A nanobody against a nuclear transport factor 2 family protein

The starting design is a 112-residue nanobody that sets all three CDR loops, and a little framework, against a nuclear transport factor 2 family protein from a Chloroflexota bacterium. Every structure and outcome here is a computed prediction, with no experiment behind it.

Target: MPTDEELITSVVRDYYEGWYDADTDRMERALHADLVKRSSARDQGATLSFITKQQMVEYTGKGEGKEDGADRALDIDIQDLSGSIASVTVRTPVYDEYLHLVRTPDGWKIANALFRPLRTG

Starting nanobody: EVQLVESGGGLVQAGGSLRLSCVASGISSIEILMAWYRQPPGNERDWVATISNSGTDYADSVKGRFTVSRDNAKNTLYLQMNSLEPEDTATYYCWDELKNIWGQGTLVTVSS

A model of the two together, with the target as the first chain:
């Protein structure tokens, strides 16, 4: 009954709300086991970070993403859906993030993430 | 509670050295990507150095004089500042990328 777009949006919400709520079950089900998550270090630098699924689940469980306020706002925009892959842009007050999702036998999963923190200060 | 706390600032003569520390409490993501920024009096916050699990990077103005490092076991980020110049006078802040949080800053004053 749900469309692929609805399922993809739900996975992205599991990812962000899992992070904000320290909910490891939501984080675990949103992420592909082979997740590659990177960030842009700075406008002037070339160094990227990388984060695995295991690390994201661990940091989520430690409450490192906990957020109660207006910074929880999510703007989820599916850029393209092509068969078993999708591209999604997420904007929040504190991050911009580009996601690639893949359809698996267990549902849609986030396979790639590239984010940058927004600086206000 | 999640915090970053800088220390080690102070008054130093030009040509001298300081080592800044940033202790992270309530987070373990310091192993991913951390950075130092500085805000000179009356100016905007400028990037100084980044350390990530893929390497380090420096602003041109500090290359060869400053070294960023970290001790993941102590949850601490360091900035070794050598050959200090009056232009290095600023409040220095550490920043954690994943949490997008800043410390309170530590003042460095370099006298001529």
């Amino acid at each position: 009954m749900p469309t692929d777009e609805e399922l993809i949006t739900s996975v992205v919400r599991d990812y962000y709300e899992g992070w904000y709520d320290a909910d490891t079950d939501r984080m675990e089900r949103a992420l592909h086991a082979d997740l590659v998550k990177r960030s842009s270090a700075r406008d002037q630098g070339a160094t990227l970070s990388f984060i695995t699924k295991q690390q994201m689940v661990e940091y989520t469980g430690k409450g490192e993403g906990k957020e109660d306020g207006a910074d929880r706002a999510l703007d989820i925009d599916i850029q393209d859906l092509s068969g078993s892959i999708a591209s999604v842009t997420v904007r929040t007050p504190v991050y911009d993030e580009y996601l690639h999702l893949v359809r698996t036998p267990d549902g849609w999963k986030i396979a790639n993430a590239l984010f940058r923190p927004l600086r206000t200060g | 509670e999640v915090q970053l706390v800088e220390s080690g600032g102070g008054l130093v003569q030009a040509g001298g050295s300081l080592r800044l520390s940033c202790v992270a409490s309530g987070i373990s993501s310091i192993e991913i990507l951390m950075a130092w920024y500085r805000q000179p009096p009356g100016n905007e916050r400028d990037w100084v150095a980044t350390i990530s699990n893929s390497g380090t990077d420096y602003a041109d103005s500090v290359k060869g004089r400053f070294t960023v490092s970290r001790d993941n076991a102590k949850n601490t980020l360091y900035l070794q500042m050598n050959s200090l110049e009056p232009e290095d006078t600023a409040t220095y802040y550490c920043w954690d990328e994943l949490k997008n949080i800043w410390g309170q800053g530590t003042l460095v004053t370099v006298s001529s």

Numbering runs sequentially along each chain, not by an antibody scheme. CDR1 lies against the target's helical Tyr59 and the loop at Glu64, CDR2 follows the target from Ala46 to Phe50, and CDR3 reaches target Trp19, Tyr95, Phe115 and Pro117. Each mutant is made from the best design so far, the baseline, and compared with it.

The first substitution is Asn100 to Phe in CDR3. The asparagine hydrogen-bonds to the backbone of target Val94 and Leu118 and rests against Tyr95 and Pro117. Predicted binding is far worse than the baseline's, and the nanobody can no longer be placed reliably. A phenyl ring cannot replace those bonds and is probably too bulky here.

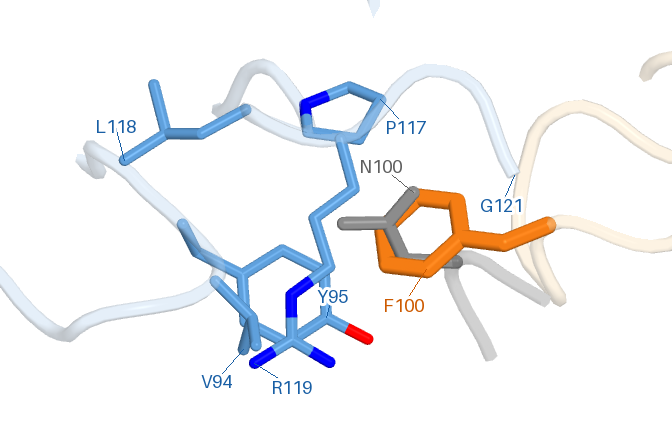
Asn100 to Phe near target Val94, Tyr95, Pro117 and Leu118, with the old side chain gray, the new one orange and target residues blue. Each close-up shows one of several predicted models, with close polar atoms joined by dashes; the text counts only contacts that most of the models share.

In CDR2, Ser52 goes to Phe and Ser54 to Ile. Both serines hydrogen-bond to the backbone of target Leu48, and Ser52 also meets Ser49. Interaction is predicted to be strongly disfavoured, with no dependable pose. Exposed backbone probably suits hydroxyls better than large hydrophobes, though either substitution could be responsible.

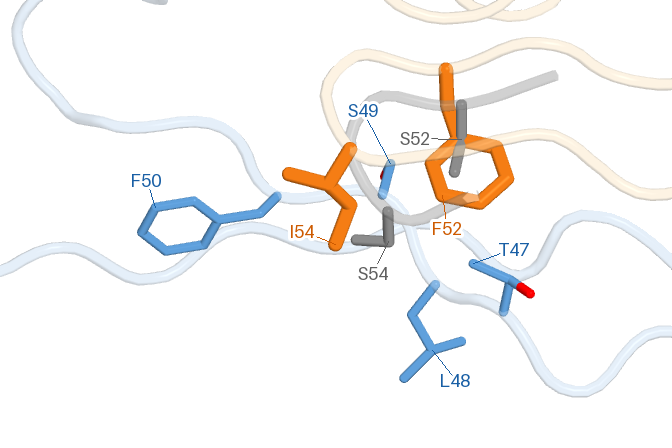
Ser52 to Phe and Ser54 to Ile beside target Thr47, Leu48, Ser49 and Phe50.

Further along CDR2, Asp57, which hydrogen-bonds to the backbone of target Ala46, becomes Leu. The computed effect on binding is strongly negative, and the docking becomes uncertain. Leucine may be a poor neighbour for this polar loop, but one lost bond hardly explains so large a drop.

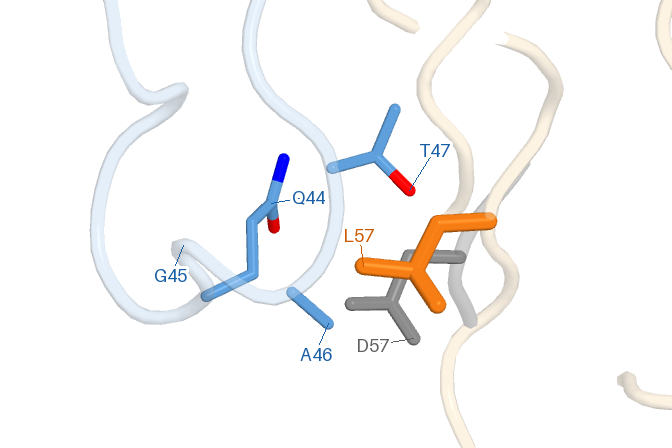
Asp57 to Leu beside target Gln44, Gly45, Ala46 and Thr47.

Another mutant combines Ser29 to Tyr, Glu97 to Phe and Asn100 to Phe. Ser29 touches target Tyr59 and bonds to Glu64. Glu97 bonds to target Ser39 and Ser49 and lies against Phe115 and Pro117, while Asn100 holds the target backbone at Val94 and Leu118. Modelled binding worsens sharply, leaving no credible pose. Phe100 did that alone, so we learn little about the other two.

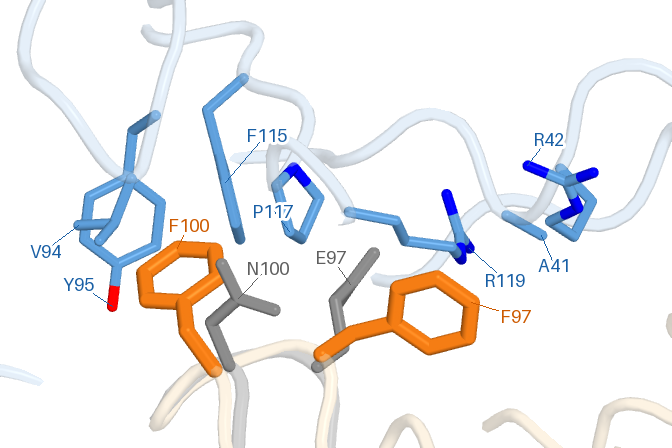
Asn100 to Phe and Glu97 to Phe, laid onto the earlier pose, near target Arg42, Tyr95, Phe115 and Pro117.

Glu97 to Asn shortens and neutralizes the CDR3 side chain lying between the target's two serines and its Phe115 and Pro117. In predicted binding this is an improvement, and it becomes the baseline. Asn97 keeps the bond to target Ser39 and the contact with Phe115, giving up Ser49 and Pro117. Binder Leu33, Thr50 and Leu98 gain contacts with target Ser40, Ala41 and Phe115 respectively, while Asp57 loses its backbone bond. A compact amide probably lets the surfaces settle closer without burying a charge.

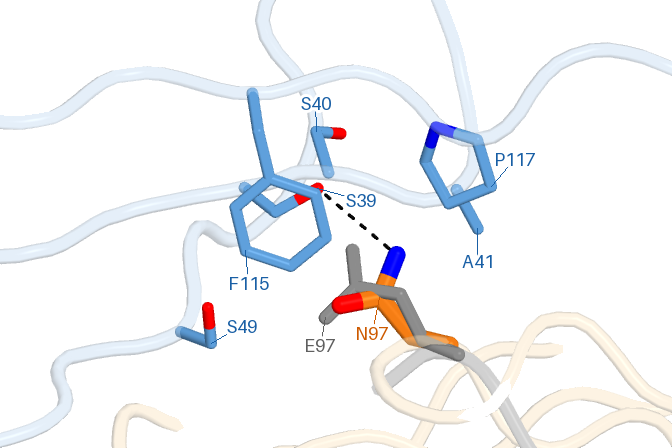
Glu97 to Asn among target Ser39, Ser49, Phe115 and Pro117.

In CDR1, Glu31 to Val replaces a side chain that hydrogen-bonds to target Tyr59. Binding is predicted to be worse than the baseline's. Valine finds no lasting partner, and binder Ser28 loses its bonds to target Lys62 and Glu64. Binder Trp95 gains contact with target Arg42, and Lys99 a salt bridge to Glu64, apparently without compensating.

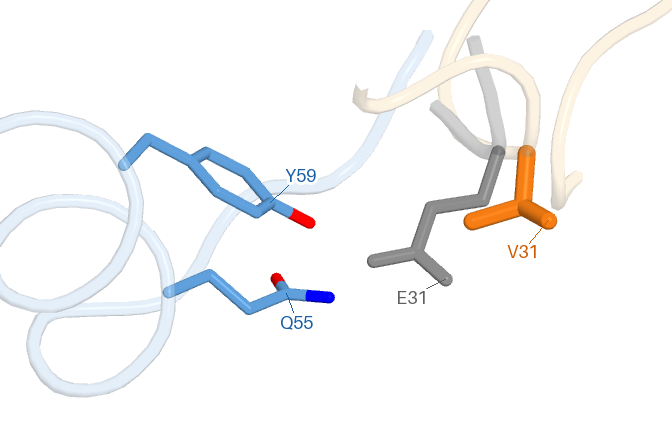
Glu31 to Val near target Gln55 and Tyr59.

Glu31 to Arg puts a long, positive side chain in place of that same partner of target Tyr59. The interaction is computed to be disfavoured. Arginine makes no persistent contact. Binder Ile32 picks up target Ser49, but Ser28 drops a bond to Glu64 and Leu98 leaves Phe115. Like valine, arginine is no acceptor for the tyrosine hydroxyl, which may be what matters.

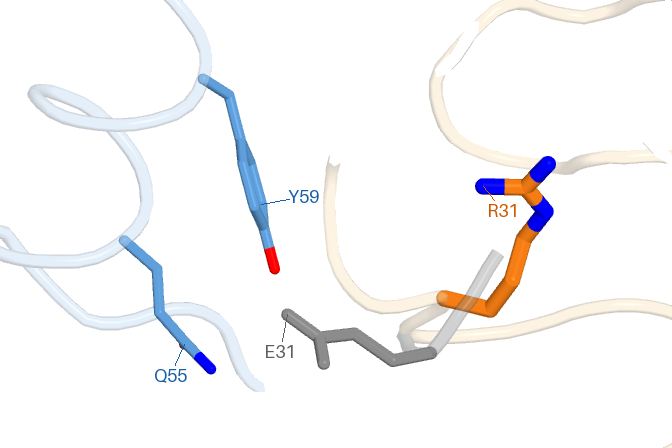
Glu31 to Arg near target Gln55 and Tyr59.

Leu33 to Ile, Asp57 to Arg and Leu98 to Pro come together. Leu33 covers target Ser40, Ala41 and Ser49, and Asp57 now only grazes Ala46 and Thr47. Leu98 nestles among target Trp19, Ile51, Tyr59 and Phe115, its backbone bonded to Tyr95. The expected effect on binding is severely negative, with no trustworthy placement. Proline could disrupt both the packing and the loop's shape, but its share is not isolated.

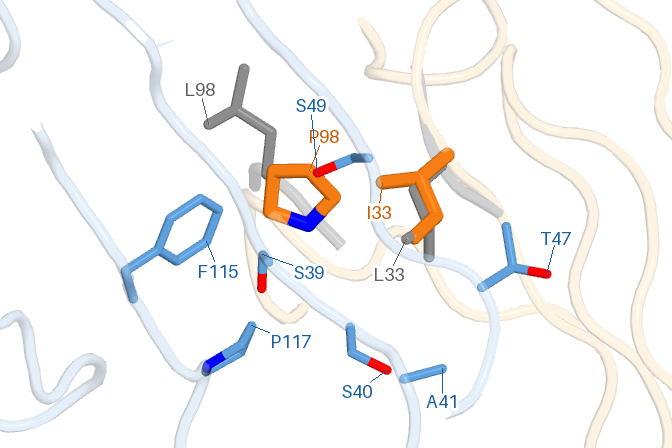
Leu98 to Pro and Leu33 to Ile, laid onto the earlier pose, near target Ser39, Ala41, Ser49 and Phe115.

Ser29, which in this baseline simply leans against target Tyr59, becomes Leu. Predicted binding worsens. The leucine stays out of steady contact, and the bonds from binder Glu31 to target Tyr59, Ser52 to Leu48 and Lys99 to Glu64 all go, though Asp57 gains one to Thr47. Such scattered losses suggest that the larger side chain shifts the whole nanobody.

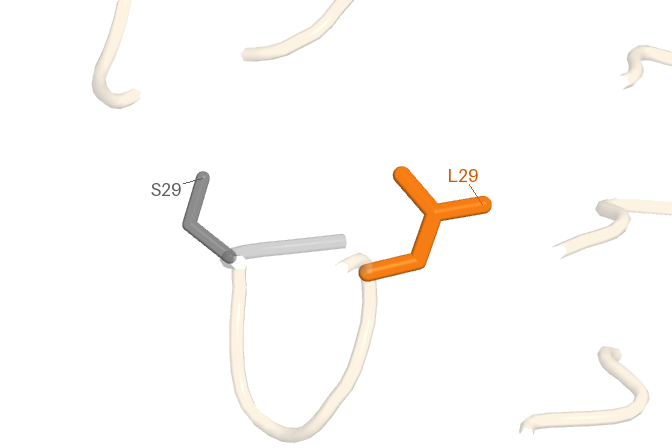
Ser29 to Leu, with the old binder laid onto the new pose and no target residue near enough to draw.

Asn97 to Val exchanges the amide that bonds to target Ser39 and touches Phe115 for a branched hydrocarbon. For modelled binding this is a long step backward, and no convincing pose emerges. Since glutamate and asparagine both bond to that serine, the site seems to need a polar tip as well as a modest size.

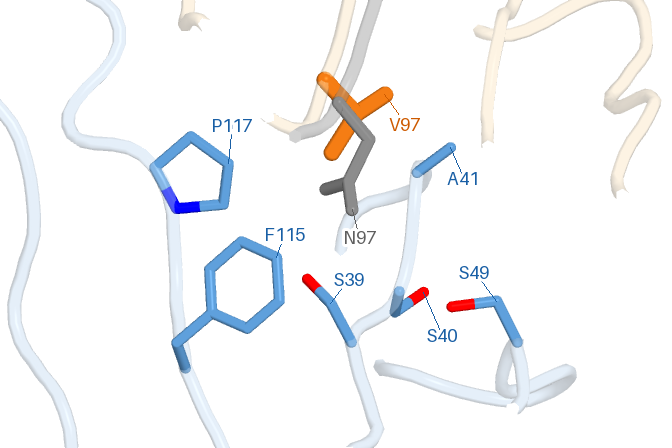
Asn97 to Val among target Ser39, Ser49, Phe115 and Pro117.

Thr50 to Asp is paired with Lys99 to Leu. Thr50 touches target Ala41, and Lys99 lies along target Glu64, bonding to its backbone. Predicted binding is better than the baseline's, and both substitutions carry forward. Asp50 keeps the alanine contact and adds a hydrogen bond to target Thr47. Leu99 gives up the lysine's bond but stays against Glu64 and reaches target Trp19, plausibly extending the hydrophobic patch beside it. Binder Ser28 takes over from Ser29 against Tyr59. Either substitution could supply the gain.

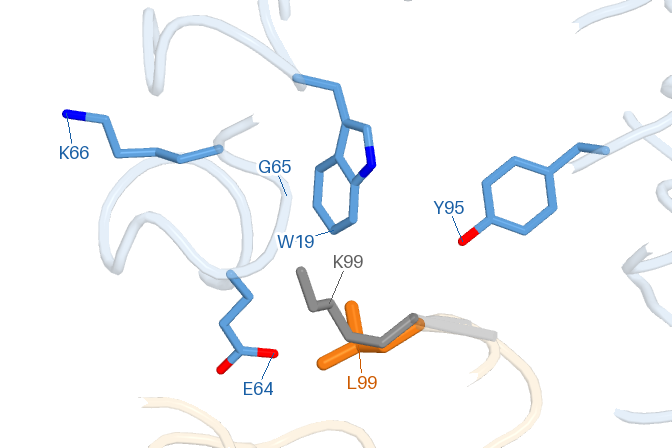
Lys99 to Leu near target Trp19, Glu64, Gly65 and Tyr95.

Leu98 to Gly and Asn100 to Ile alter the residue in the target's aromatic cluster and the one bonded to its Val94 and Leu118 backbone. Interaction is expected to be heavily disfavoured, and the complex has no well-defined arrangement. Glycine would leave a hollow and isoleucine cannot make the side-chain bonds, so either might suffice.

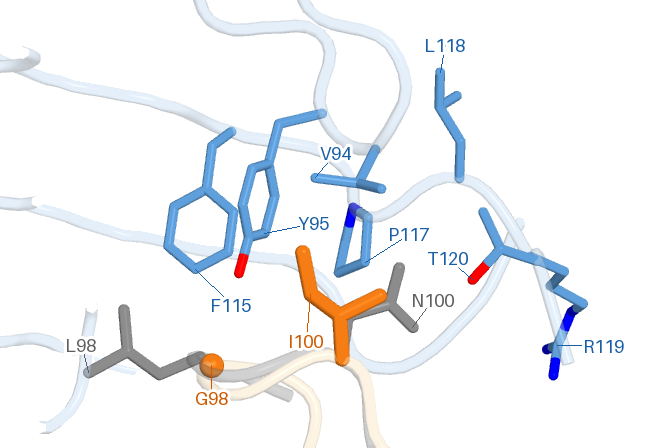
Asn100 to Ile and Leu98 to Gly, laid onto the earlier pose, near target Val94, Tyr95, Phe115 and Leu118.

Ile30 to Phe and Glu31 to Ala change a CDR1 residue with no regular target partner and the one bonded to target Tyr59. The predicted effect on binding is negative. Neither new side chain holds a contact, while binder Ile32 leaves Tyr59 and Asn53 leaves target Phe50. This fits the other replacements of Glu31, although Phe30 may contribute.

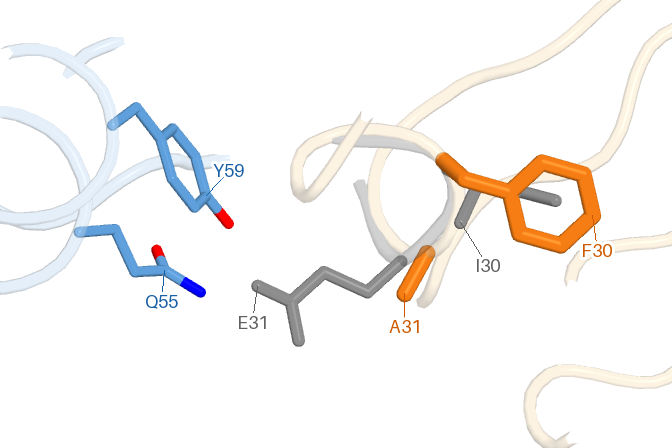
Glu31 to Ala and Ile30 to Phe near target Gln55 and Tyr59.

Ser54, bonded to the backbone of target Leu48, becomes Asn. Computed binding holds about steady, and the serine stays. Asparagine keeps the bond and adds a contact with target Phe50 that brings no evident benefit. Either small, neutral hydrogen-bond donor seems to serve.

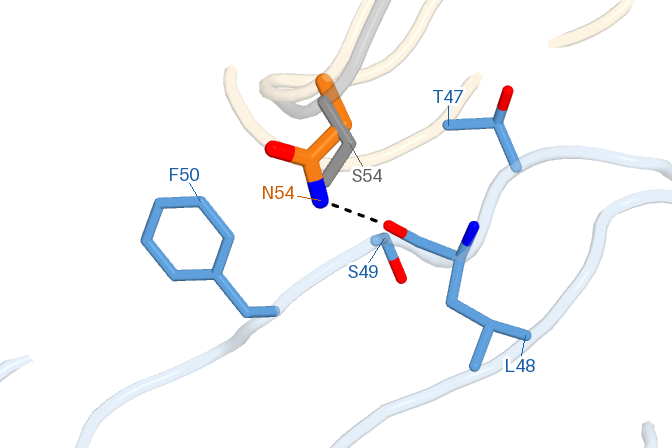
Ser54 to Asn beside target Leu48, Ser49 and Phe50.

Leu33 to His, Asn53 to Met and Asp57 to Tyr form one mutant. Leu33 sits against target Ala41 and Ser49, Asn53 touches target Phe50 and bonds to its backbone, and Asp57 skims Arg42, Ala46 and Thr47. In predicted binding this falls far behind the baseline. His33 trades Ser49 for Thr47, which Tyr57 also meets, and Met53 touches Phe50 without the bond. Binder Ser29 regains target Tyr59, but Asp50 loses Ala41 and Ser54 its bond to Leu48. CDR2 probably suffers from losing its hold on the target backbone, though no single substitution can be blamed.

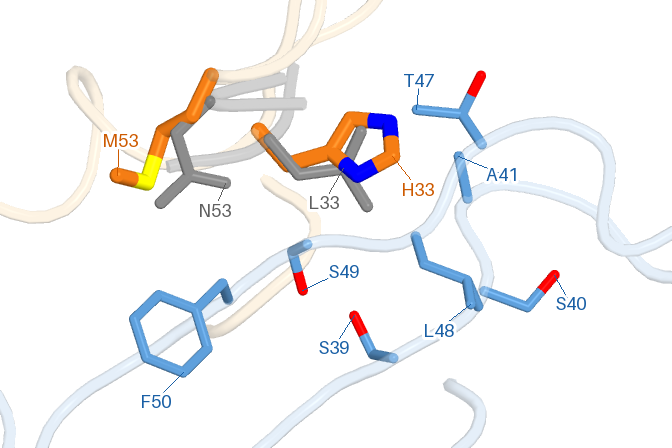
Leu33 to His and Asn53 to Met near target Ala41, Thr47, Ser49 and Phe50.

Gly26 to Asn, Asp50 to Ser and Ser52 to Asp are made together. Gly26 only brushes target Glu64, Asp50 touches Ala41 and bonds to Thr47, and Ser52 by now sits loosely beside target Thr47, Leu48 and Ser49. Binding is predicted to beat the baseline's, and all three are kept. Asn26 and Ser50 make only glancing contact, while Asp52 takes over the bond to Thr47 and rests against Ser49. Binder Leu33 gains target Ser39, and Asn97 gains Pro117. The carboxylate may be better placed at 52, though the substitutions are not tested separately.

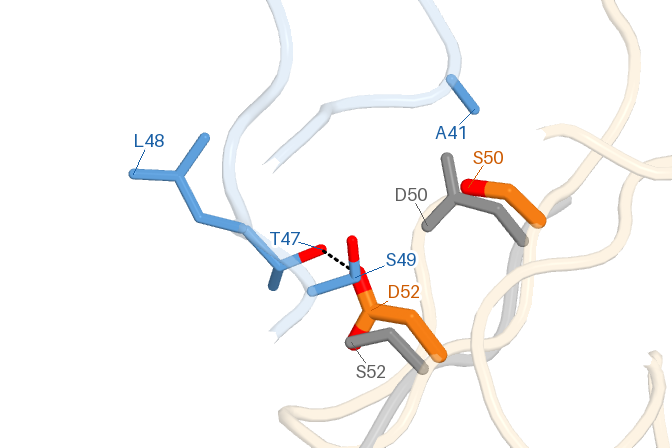
Ser52 to Asp and Asp50 to Ser near target Ala41, Thr47, Leu48 and Ser49.

Leu98 to Asn puts a polar side chain of similar size among target Trp19, Ile51, Tyr59 and Phe115. The modelled interaction is strongly disfavoured, and the nanobody has no secure placement. An amide is probably costly to bury in so hydrophobic a hollow. This isolates the position, and agrees with the mutants carrying proline or glycine there.

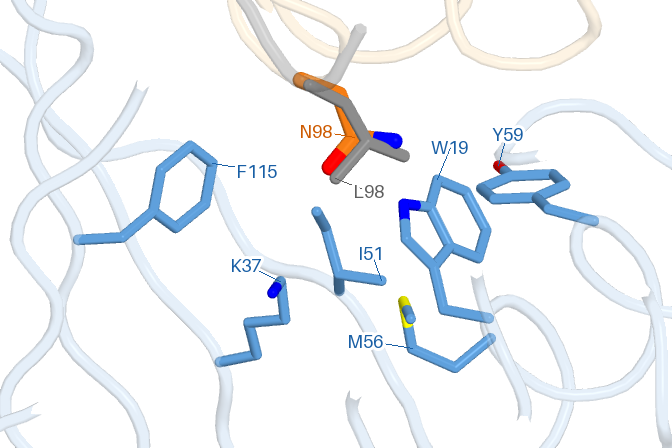
Leu98 to Asn among target Trp19, Ile51, Met56, Tyr59 and Phe115.

Ser28 to Thr, Ser50 to Thr and Ser54 to Asp replace three serines. Ser28 touches target Tyr59 and bonds to Lys62 and Glu64, Ser50 grazes Ala41, and Ser54 bonds to the Leu48 backbone. The computed effect on binding is negative. Thr28 keeps its bonds to Glu64 but merely touches Lys62, Thr50 meets Ala41, and Asp54 loses steady contact. Binder Ser29 engages target Tyr59 and Glu64, while Leu33 loses Ser39, Asp52 loses Ser49 and Asn97 loses Pro117. Aspartate cannot donate to a backbone carbonyl as serine or asparagine can, which may be part of the cost.

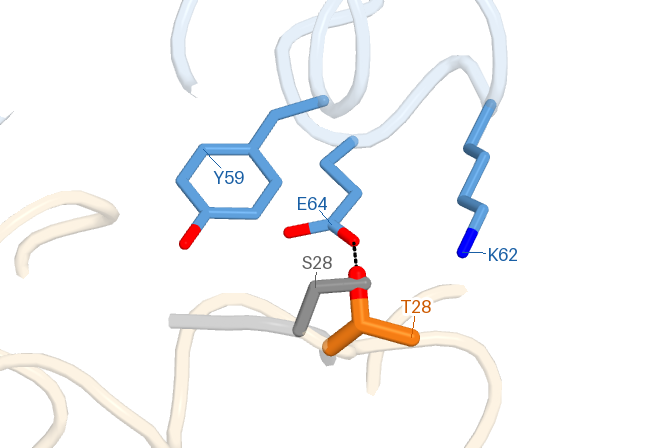
Ser28 to Thr near target Tyr59, Lys62 and Glu64.

The best design overall carries Asn26, Ser50, Asp52, Asn97 and Leu99. Its interface is modelled with confidence, and its predicted binding is far better than the starting nanobody's.

Final nanobody: EVQLVESGGGLVQAGGSLRLSCVASNISSIEILMAWYRQPPGNERDWVASIDNSGTDYADSVKGRFTVSRDNAKNTLYLQMNSLEPEDTATYYCWDNLLNIWGQGTLVTVSS

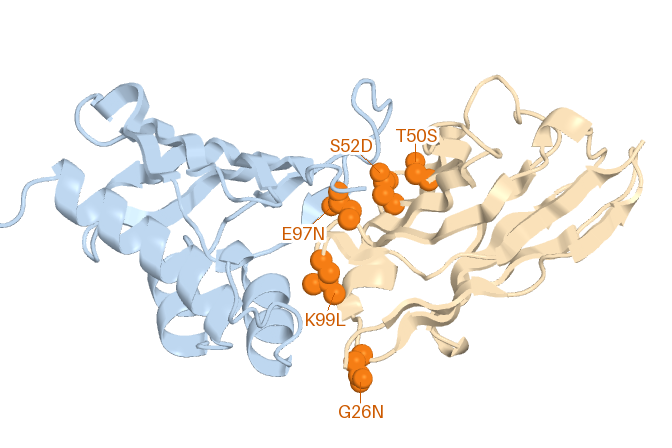
The final complex, with the target pale blue, the binder pale orange and side chains that differ from the start as orange spheres.

The predictions favor a CDR3 with hydrophobic and polar residues in specific places. Leu98 fills the hollow formed by target Trp19, Ile51, Tyr59 and Phe115. It is flanked by a compact polar Asn97 bonding to target Ser39 and by Asn100 holding the target backbone at Val94 and Leu118. Leucine at 99, against target Trp19, fits too, although it arrived with another substitution.

In CDR1 they favor an acceptor, Glu31, for target Tyr59, with small serines at 28 and 29 and with Ile32 and Leu33 supplying nonpolar contact. In CDR2 they favor short polar side chains: Asp52 for target Thr47, Asn53 for the Phe50 backbone, and Ser or Asn at 54 for the Leu48 backbone. What they argue against is putting an amide in the hydrophobic hollow, or trading polar residues for greasy ones, most clearly at binder positions 57, 97 and 100.